Substitutions in an antibody Fv against MutT

The target was the 8-oxo-dGTP pyrophosphatase MutT, a NUDIX family enzyme from the Rhizobium/Agrobacterium group. The site comprised mainly three loops and their flanking strands, rich in charged side chains.

Target sequence: MEVLLITSRETGRWIIPKGWPIAKLAPHQVAEREAWEEAGVKGKAKKRPFGFYTYIKTRANGERVPSVVQVHLLKAREIDEKFPEEKQRSSRWLPPLEAAVLVREPELKSLLGKVEKTVMKPPKA

Starting Fv: VH: QVQLVQSGAEVKKPGASVKVSCKAFGYDFLDLAIHWVRQAPGQGLEWVGWIYPINGLPNYAQKFQGRVTMTRDTSISTAYMELSRLRSDDTAVYYCARQISDDIGFGIWGQGTMVTVSS VL: DIQMTQSPSSVSASVGDRVTIACRASESIYNYLNWYQQRPGKAPQLLIYAASNLASGVPSRFSGSGSGTDFTLTINSLQPEDFATYYCQQNRDRLRTFGGGTKLEIK

Computed backbone of the complex, before any changes:
């Protein structure tokens, strides 16, 4: 079983697809859209959150604020080669424990470690 | 306050190299890439390349591949751009720039470094 | 590389006028387009990101529209401080590119 990681656009760090809330979309629907936009993955995200993790965001004014990411499990059904961010990001399919080594956020490492009990693709906020 | 401060103006002869520095203040230097953009007198903006500070991996515009080297020193929060085999048409103001975030474009710019290449 | 073409290369207008500047990409860049304003002797300033979102502190007389390959920057009711050069820039590709610029001059 494998999960998908992508590189962040401006730091090159390994992350899962993520995005901000979108008006008129439920959180799991945001996860579905971001999976396609950022990784070319089409699939069905579970409505129930899988978990949460935090990371520190540096704002333009230098302020460091914690941001909370709500994570949803998504089963990949199709992988497109052309998608919005295909020219900005690299991607990698990995066993969950290997993915946990590559991401930086402690809580995300923990979530990836728990994924073995569920058939899943990259969690998403 | 977030800012990028660049090294001073340089005058070089054709064939020489120049190394411009860009020191970051007010944020974690490892969080965002440093981009380099130049502008020849009276001309438009031209993207030169970028570097990821965390791992030092650069991406260069094809036009500059083979002549530009981007590096960084994370201990002093400083990025560098070195351009070799200088020609007179390399005369330009060289800016370093950072996006405001992954999602928001170049909102933070250095003051610019004038590099003049003349015989 | 993705080519960005701006038109017109320059425009003369008066205070209070409405001005429209066009930017065209050589392939679809979805909405991954930014606009910058550059006043003489200054570094560029971010004006619009993601085709239509105003950057912090940008007056509402500025607006952006478009997606895919064709984009427009509109300035309603020009003010004296708006006479500057405007650039579009795509960030759909890891390798960024700018348009050639549009110089907005007072009539």
């Amino acid at each position: 079983m494998e999960v998908l990681l992508i590189t962040s656009r401006e730091t090159g760090r390994w992350i899962i697809p993520k995005g901000w809330p979108i008006a008129k979309l439920a959180p799991h629907q945001v996860a579905e859209r971001e999976a396609w936009e950022e990784a070319g993955v089409k699939g069905k995200a579970k409505k129930r959150p899988f978990g949460f993790y935090t990371y520190i965001k540096t704002r333009a004014n230098g302020e460091r604020v914690p941001s909370v990411v709500q994570v949803h499990l998504l089963k990949a059904r199709e992988i497109d080669e052309k998608f919005p961010e295909e020219k900005q990001r690299s991607s990698r399919w990995l066993p969950p424990l290997e993915a946990a080594v590559l991401v930086r956020e402690p809580e995300l490492k923990s979530l990836l470690g728990k994924v073995e009990k569920t058939v899943m693709k990259p969690p998403k906020a | 306050q977030v800012q990028l401060v660049q090294s001073g103006a340089e005058v070089k002869k054709p064939g020489a190299s120049v190394k411009v520095s860009c020191k970051a203040f007010g944020y974690d230097f490892l969080d965002l890439a440093i981009h380099w953009v130049r502008q020849a007198p009276g001309q438009g903006l031209e993207w030169v390349g970028w570097i990821y500070p965390i791992n030092g991996l650069p991406n260069y515009a094809q036009k500059f591949q083979g002549r530009v080297t981007m590096t960084r020193d994370t201990s002093i929060s400083t990025a560098y751009m070195e351009l070799s085999r200088l020609r007179s048409d390399d005369t330009a103001v060289y800016y370093c720039a950072r996006q405001i975030s992954d999602d928001i474009g170049f909102g933070i710019w250095g003051q610019g470094t004038m590099v003049t290449v003349s015989s | 590389d993705i080519q960005m073409t701006q038109s017109p290369s320059s425009v003369s207008a008066s205070v209070g006028d409405r001005v429209t500047i066009a930017c065209r990409a050589s392939e679809s860049i979805y909405n991954y387009l930014n606009w910058y304003q550059q006043r003489p002797g200054k570094a560029p300033q971010l004006l619009i990101y993601a085709a239509s979102n105003l950057a912090s502190g940008v007056p509402s007389r500025f607006s952006g529209s478009g997606s895919g390959t064709d984009f427009t920057l509109t300035i309603n009711s020009l003010q004296p401080e708006d006479f500057a050069t405007y650039y579009c820039q795509q960030n759909r590709d890891r390798l960024r590119t700018f348009g050639g610029g549009t110089k907005l001059e007072i009539k």

Heavy- and light-chain residues carry the prefixes H: and L:, and target residues carry none. Numbering is sequential along each chain, not by an antibody scheme. All structures and binding effects were computed predictions, not measurements.

1. With H:A33R, the predicted association with the target deteriorated sharply. In CDR-H1, H:Ala33 had rested against Glu10, their backbones joined by a hydrogen bond. Arginine might seem a natural partner for glutamate, but this candidate could not be placed reliably on the target. So close a backbone approach probably left no room for a long side chain.

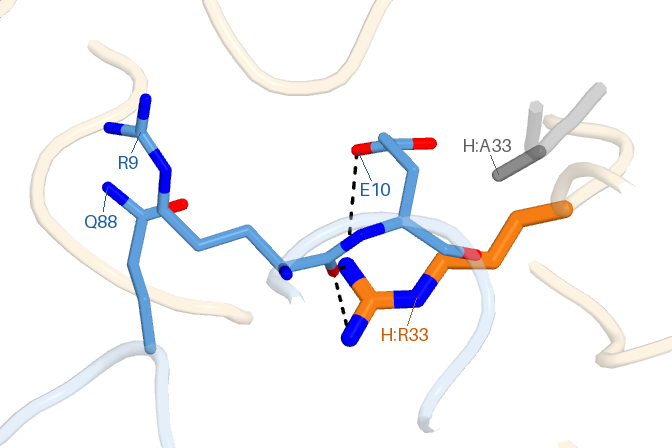
H:A33R beside Arg9, Glu10 and Gln88, with the old side chain gray, the new one orange and target residues blue. The close-ups each come from a single predicted structure, whose polar contacts are dashed; some don't hold up in repeat predictions, and the text doesn't count them.

2. Taken on its own, L:R92T appeared to disfavor binding strongly in the model. From CDR-L3, L:Arg92 had formed a salt bridge with Glu86 and hydrogen bonds to the backbones of Phe83 and Pro84. It also lay against the like-charged Lys87, while its backbone bonded to Gln88. No dependable binding mode emerged with threonine, presumably too short, and lacking the charge, to sustain this network.

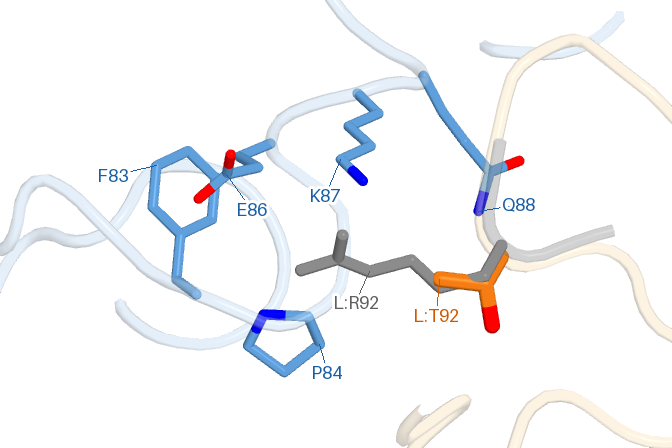
L:R92T with Phe83, Pro84, Glu86, Lys87 and Gln88.

3. With L:Y32M applied, computed binding was greatly reduced. The ring of L:Tyr32 in CDR-L1 had covered Pro84 and Glu85, and the residue hydrogen-bonded to the latter. Flexible methionine offers neither a flat face nor a hydroxyl, which may explain why the position of the Fv became uncertain.

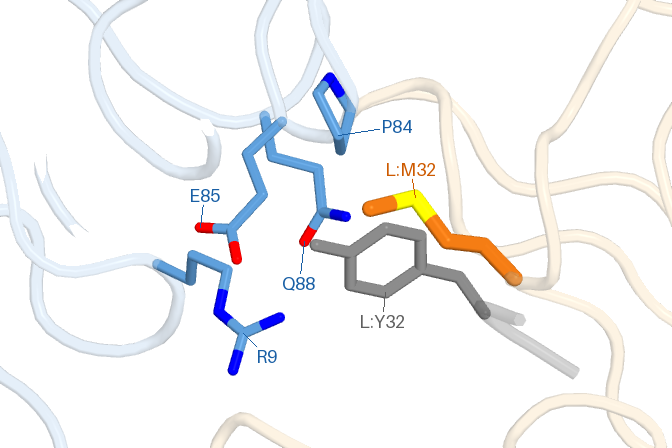
L:Y32M near Arg9, Pro84, Glu85 and Gln88.

4. L:R96P left the modelled hold on the target far looser than that of the running best. L:Arg96 in CDR-L3 had made a salt bridge with Glu10. Proline removes that charge and restricts the backbone, and either effect could account for the lack of a credible complex. The starting design remained the running best.

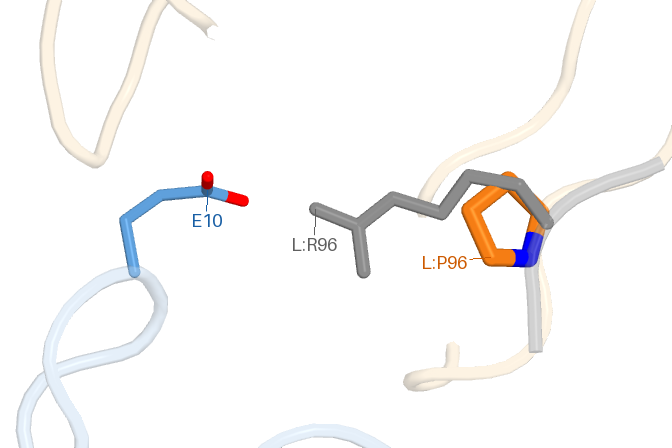
L:R96P laid onto the earlier design's pose, beside Glu10.

5. With H:L32F+H:Y52R+H:D103K, the Fv was predicted to rank far above the running best as a binder. In CDR-H1, H:Phe32 kept leucine's contact with Glu10 and also reached Thr58. In CDR-H2, H:Arg52 preserved tyrosine's packing along Glu10, Thr11 and Gly12 and added a hydrogen bond to the Arg9 backbone. In CDR-H3, H:Lys103 exchanged a salt bridge with Arg9 for a seemingly unfavorable meeting of like charges. Nearby, H:Asp28 gained a salt bridge with Arg64, while H:Leu30 and H:Asp31 lost their bonds to Arg13. Broader packing and the new bonds plausibly outweighed the losses, though no single substitution could be credited. All three were carried forward.

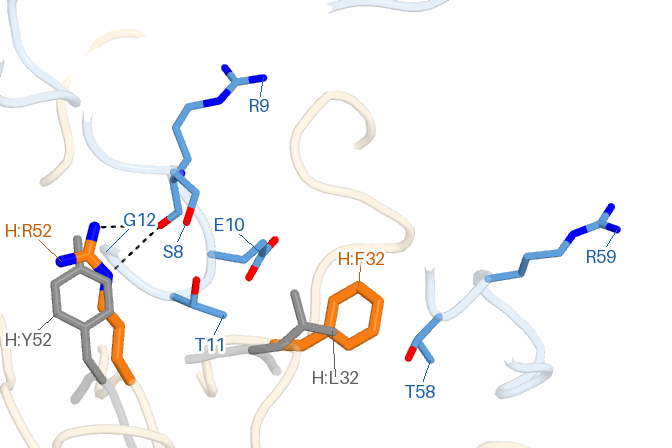
H:Y52R and H:L32F with Ser8 through Gly12, Thr58 and Arg59.

6. The H:I54L+H:S101E+L:R92Y candidate was expected to bind much less avidly than the running best. H:Ile54 in CDR-H2 had leaned on Thr11, H:Ser101 in CDR-H3 had grazed Glu10, and L:Arg92 had retained its network around Glu86. The new contacts could not be established. Losing the arginine was a likely cause, although a glutamate near Glu10 could also have been repelled.

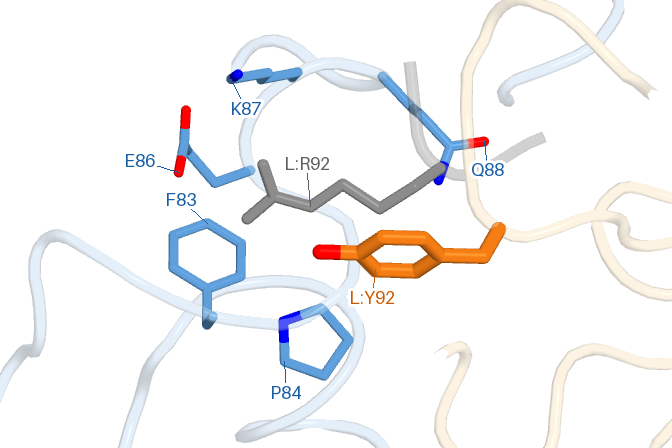
L:R92Y with Phe83, Pro84, Glu86, Lys87 and Gln88.

7. With H:Y27H, the modelled association seemed to deteriorate. Tyrosine at this CDR-H1 position had only brushed Gly62, and histidine just reached Arg64. Elsewhere, H:Asp28 lost its salt bridge with Arg64 and H:Asp31 let go of Thr58, suggesting that the larger ring had supported the loop. New bonds from H:Gln1 to Asn61 and from H:Lys103 to Glu38 and Glu85 evidently did not compensate, and tyrosine stayed.

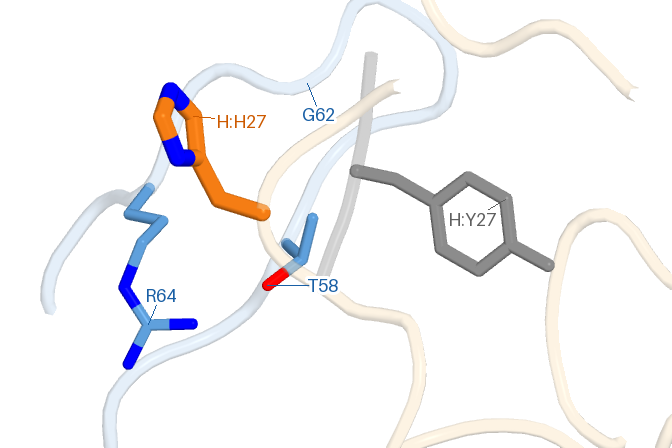
H:Y27H near Thr58, Gly62 and Arg64.

8. Taken on its own, H:L57E appeared to favor binding in the prediction. Neither leucine nor glutamate at this CDR-H2 position touched the target consistently, so the contacts did not explain the gain. The substitution joined the running best.

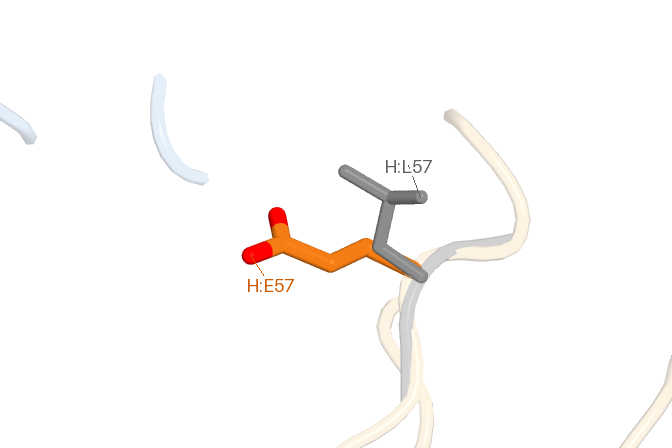
H:L57E, with no target residue close enough to be drawn.

9. With L:R92Y applied alone, predicted binding was severely reduced, and no trustworthy arrangement of the complex was found. Tyrosine is large and can hydrogen-bond, but it cannot replace the salt bridge with Glu86 or easily serve both the Phe83 and Pro84 backbones. Together with the threonine result, this suggested a need for arginine's charge and multiple hydrogen-bond donors.

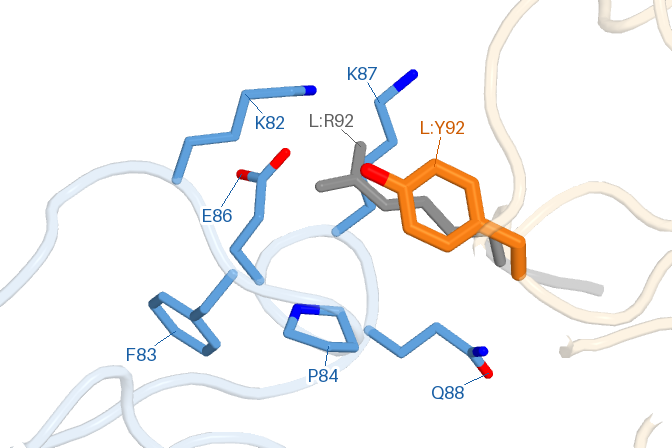
L:R92Y among Lys82, Phe83, Pro84, Glu86, Lys87 and Gln88.

10. H:K103Y+L:Y32E+L:N91H left the computed hold on the target much looser. H:Lys103 had paired with Glu34 while sitting near Arg9; tyrosine instead lay against Arg9 and bonded to Arg89. L:Glu32 traded the contacts with Pro84 and Glu85 for a salt bridge with Arg9. In CDR-L3, L:His91 kept asparagine's backbone bond to Gln88 and also engaged Arg9. The Fv shifted, gaining contacts with Glu10 and Arg104 but losing others with Thr58, Asn61 and Arg64. Attractive local pairings apparently came at the expense of the wider fit.

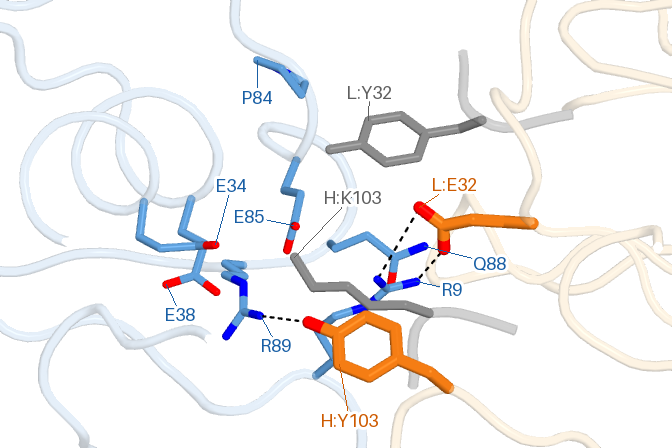
H:K103Y and L:Y32E with Arg9, Glu34, Pro84, Glu85 and Arg89.

11. With H:G26Q+L:Y32W+L:R96H, the Fv ranked far below the running best in predicted binding. H:Gly26 in CDR-H1 had skimmed Asn61 and Gly62, and L:Arg96 by then made only a glancing contact with Gln88. L:Tyr32 had the most to lose, and bulkier tryptophan may have fitted poorly against Pro84 and Glu85. With three changes and no reliable structure, the cause stayed open.

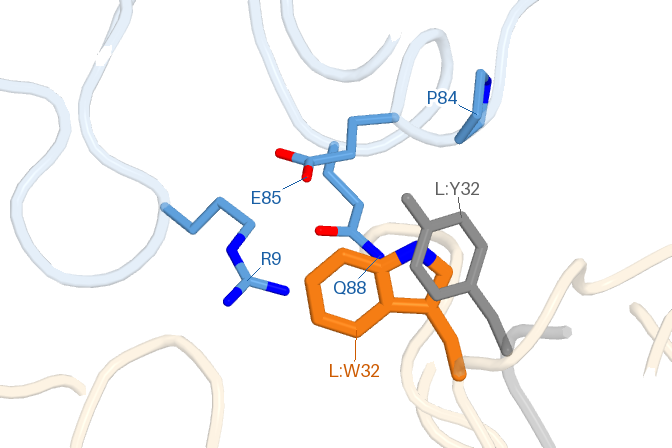
L:Y32W near Arg9, Pro84, Glu85 and Gln88.

12. The H:I100Y candidate was expected to bind about as well as the running best. In CDR-H3, tyrosine settled against Ala60, which isoleucine had scarcely reached. However, H:Asp102 lost its backbone hydrogen bond to Arg9 and sat close to the like-charged Glu10. These effects may have cancelled, and isoleucine was retained.

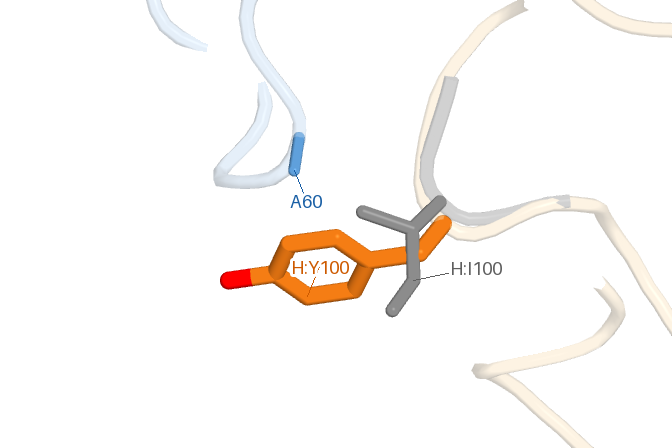
H:I100Y beside Ala60.

13. With H:I100Y+L:R92Y+L:R94Y, the computed association deteriorated steeply, leaving no well-defined complex. Beforehand, H:Ile100 had lightly touched Ala60, L:Arg92 had held the loop around Glu86, and L:Arg94 in CDR-L3 had bonded to Lys87, backbone to backbone. Since H:I100Y alone was neutral and L:R92Y alone very damaging, the latter could explain the result without any contribution from L:R94Y.

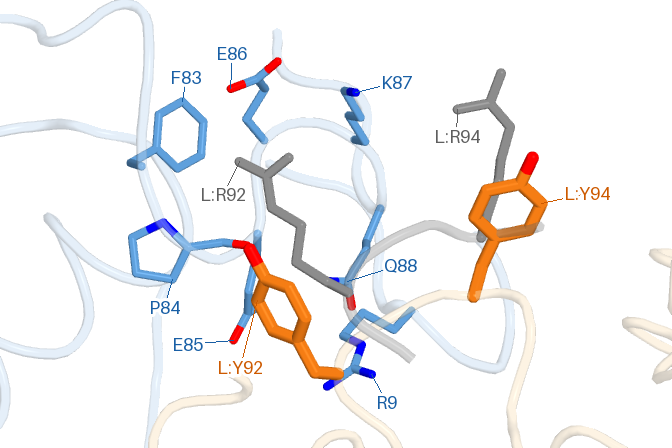
L:R92Y and L:R94Y with Arg9 and Phe83 through Gln88.

14. Taken on its own, H:I54L appeared to favor modelled binding. Isoleucine had contacted Thr11, whereas leucine spanned Thr11 and Arg13, although H:Arg52 no longer rested on Glu10. Moving the branch farther from the backbone probably suited this surface better. The substitution was kept; its companions in candidate 6 may have masked its benefit.

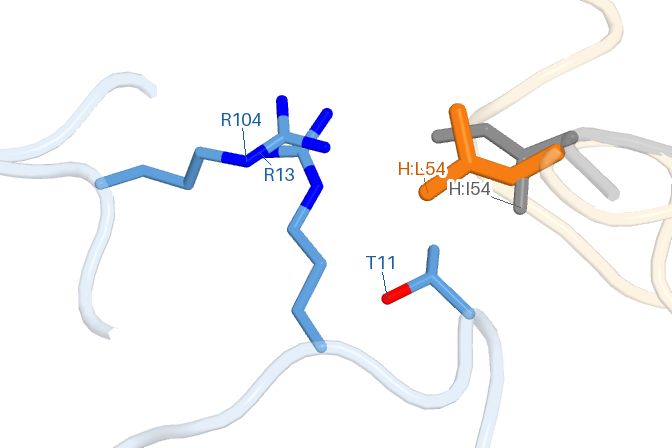
H:I54L with Thr11, Arg13 and Arg104.

The best design overall carried H:L32F+H:Y52R+H:I54L+H:L57E+H:D103K with an unchanged light chain. It was predicted, with a confidently modelled interface, to bind far better than the starting Fv.

Final Fv: VH: QVQLVQSGAEVKKPGASVKVSCKAFGYDFLDFAIHWVRQAPGQGLEWVGWIRPLNGEPNYAQKFQGRVTMTRDTSISTAYMELSRLRSDDTAVYYCARQISDKIGFGIWGQGTMVTVSS VL: DIQMTQSPSSVSASVGDRVTIACRASESIYNYLNWYQQRPGKAPQLLIYAASNLASGVPSRFSGSGSGTDFTLTINSLQPEDFATYYCQQNRDRLRTFGGGTKLEIK

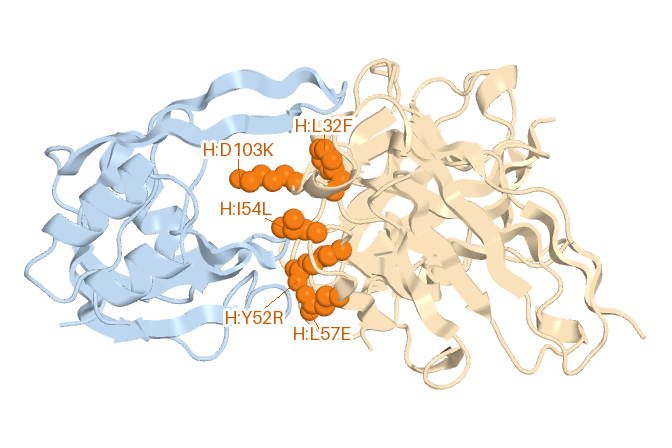
The final complex, with the target pale blue, the Fv pale orange and side chains that differ from the start as orange spheres.

For this target, the predictions favored a light chain that held Phe83 through Gln88, with arginine at L:92 for Glu86 and the neighboring backbone, and tyrosine at L:32 for Pro84 and Glu85. Every candidate that replaced either fared far worse. L:Tyr30 added aromatic packing, and L:Glu27 paired with Lys87.

On the heavy chain, they favored a close fit along Ser8 through Arg13: small alanine at H:33, leucine at H:54, and phenylalanine at H:32 with arginine at H:52, a pair tested only alongside lysine at H:103. Aspartates at H:28 and H:31 met Arg64. Tyrosine at H:27 and glutamate at H:57 were preferred despite little or no direct contact. The predictions argued against a long side chain at H:33, proline at L:96, and new bonds to Arg9 gained at the cost of contacts with the other two loops.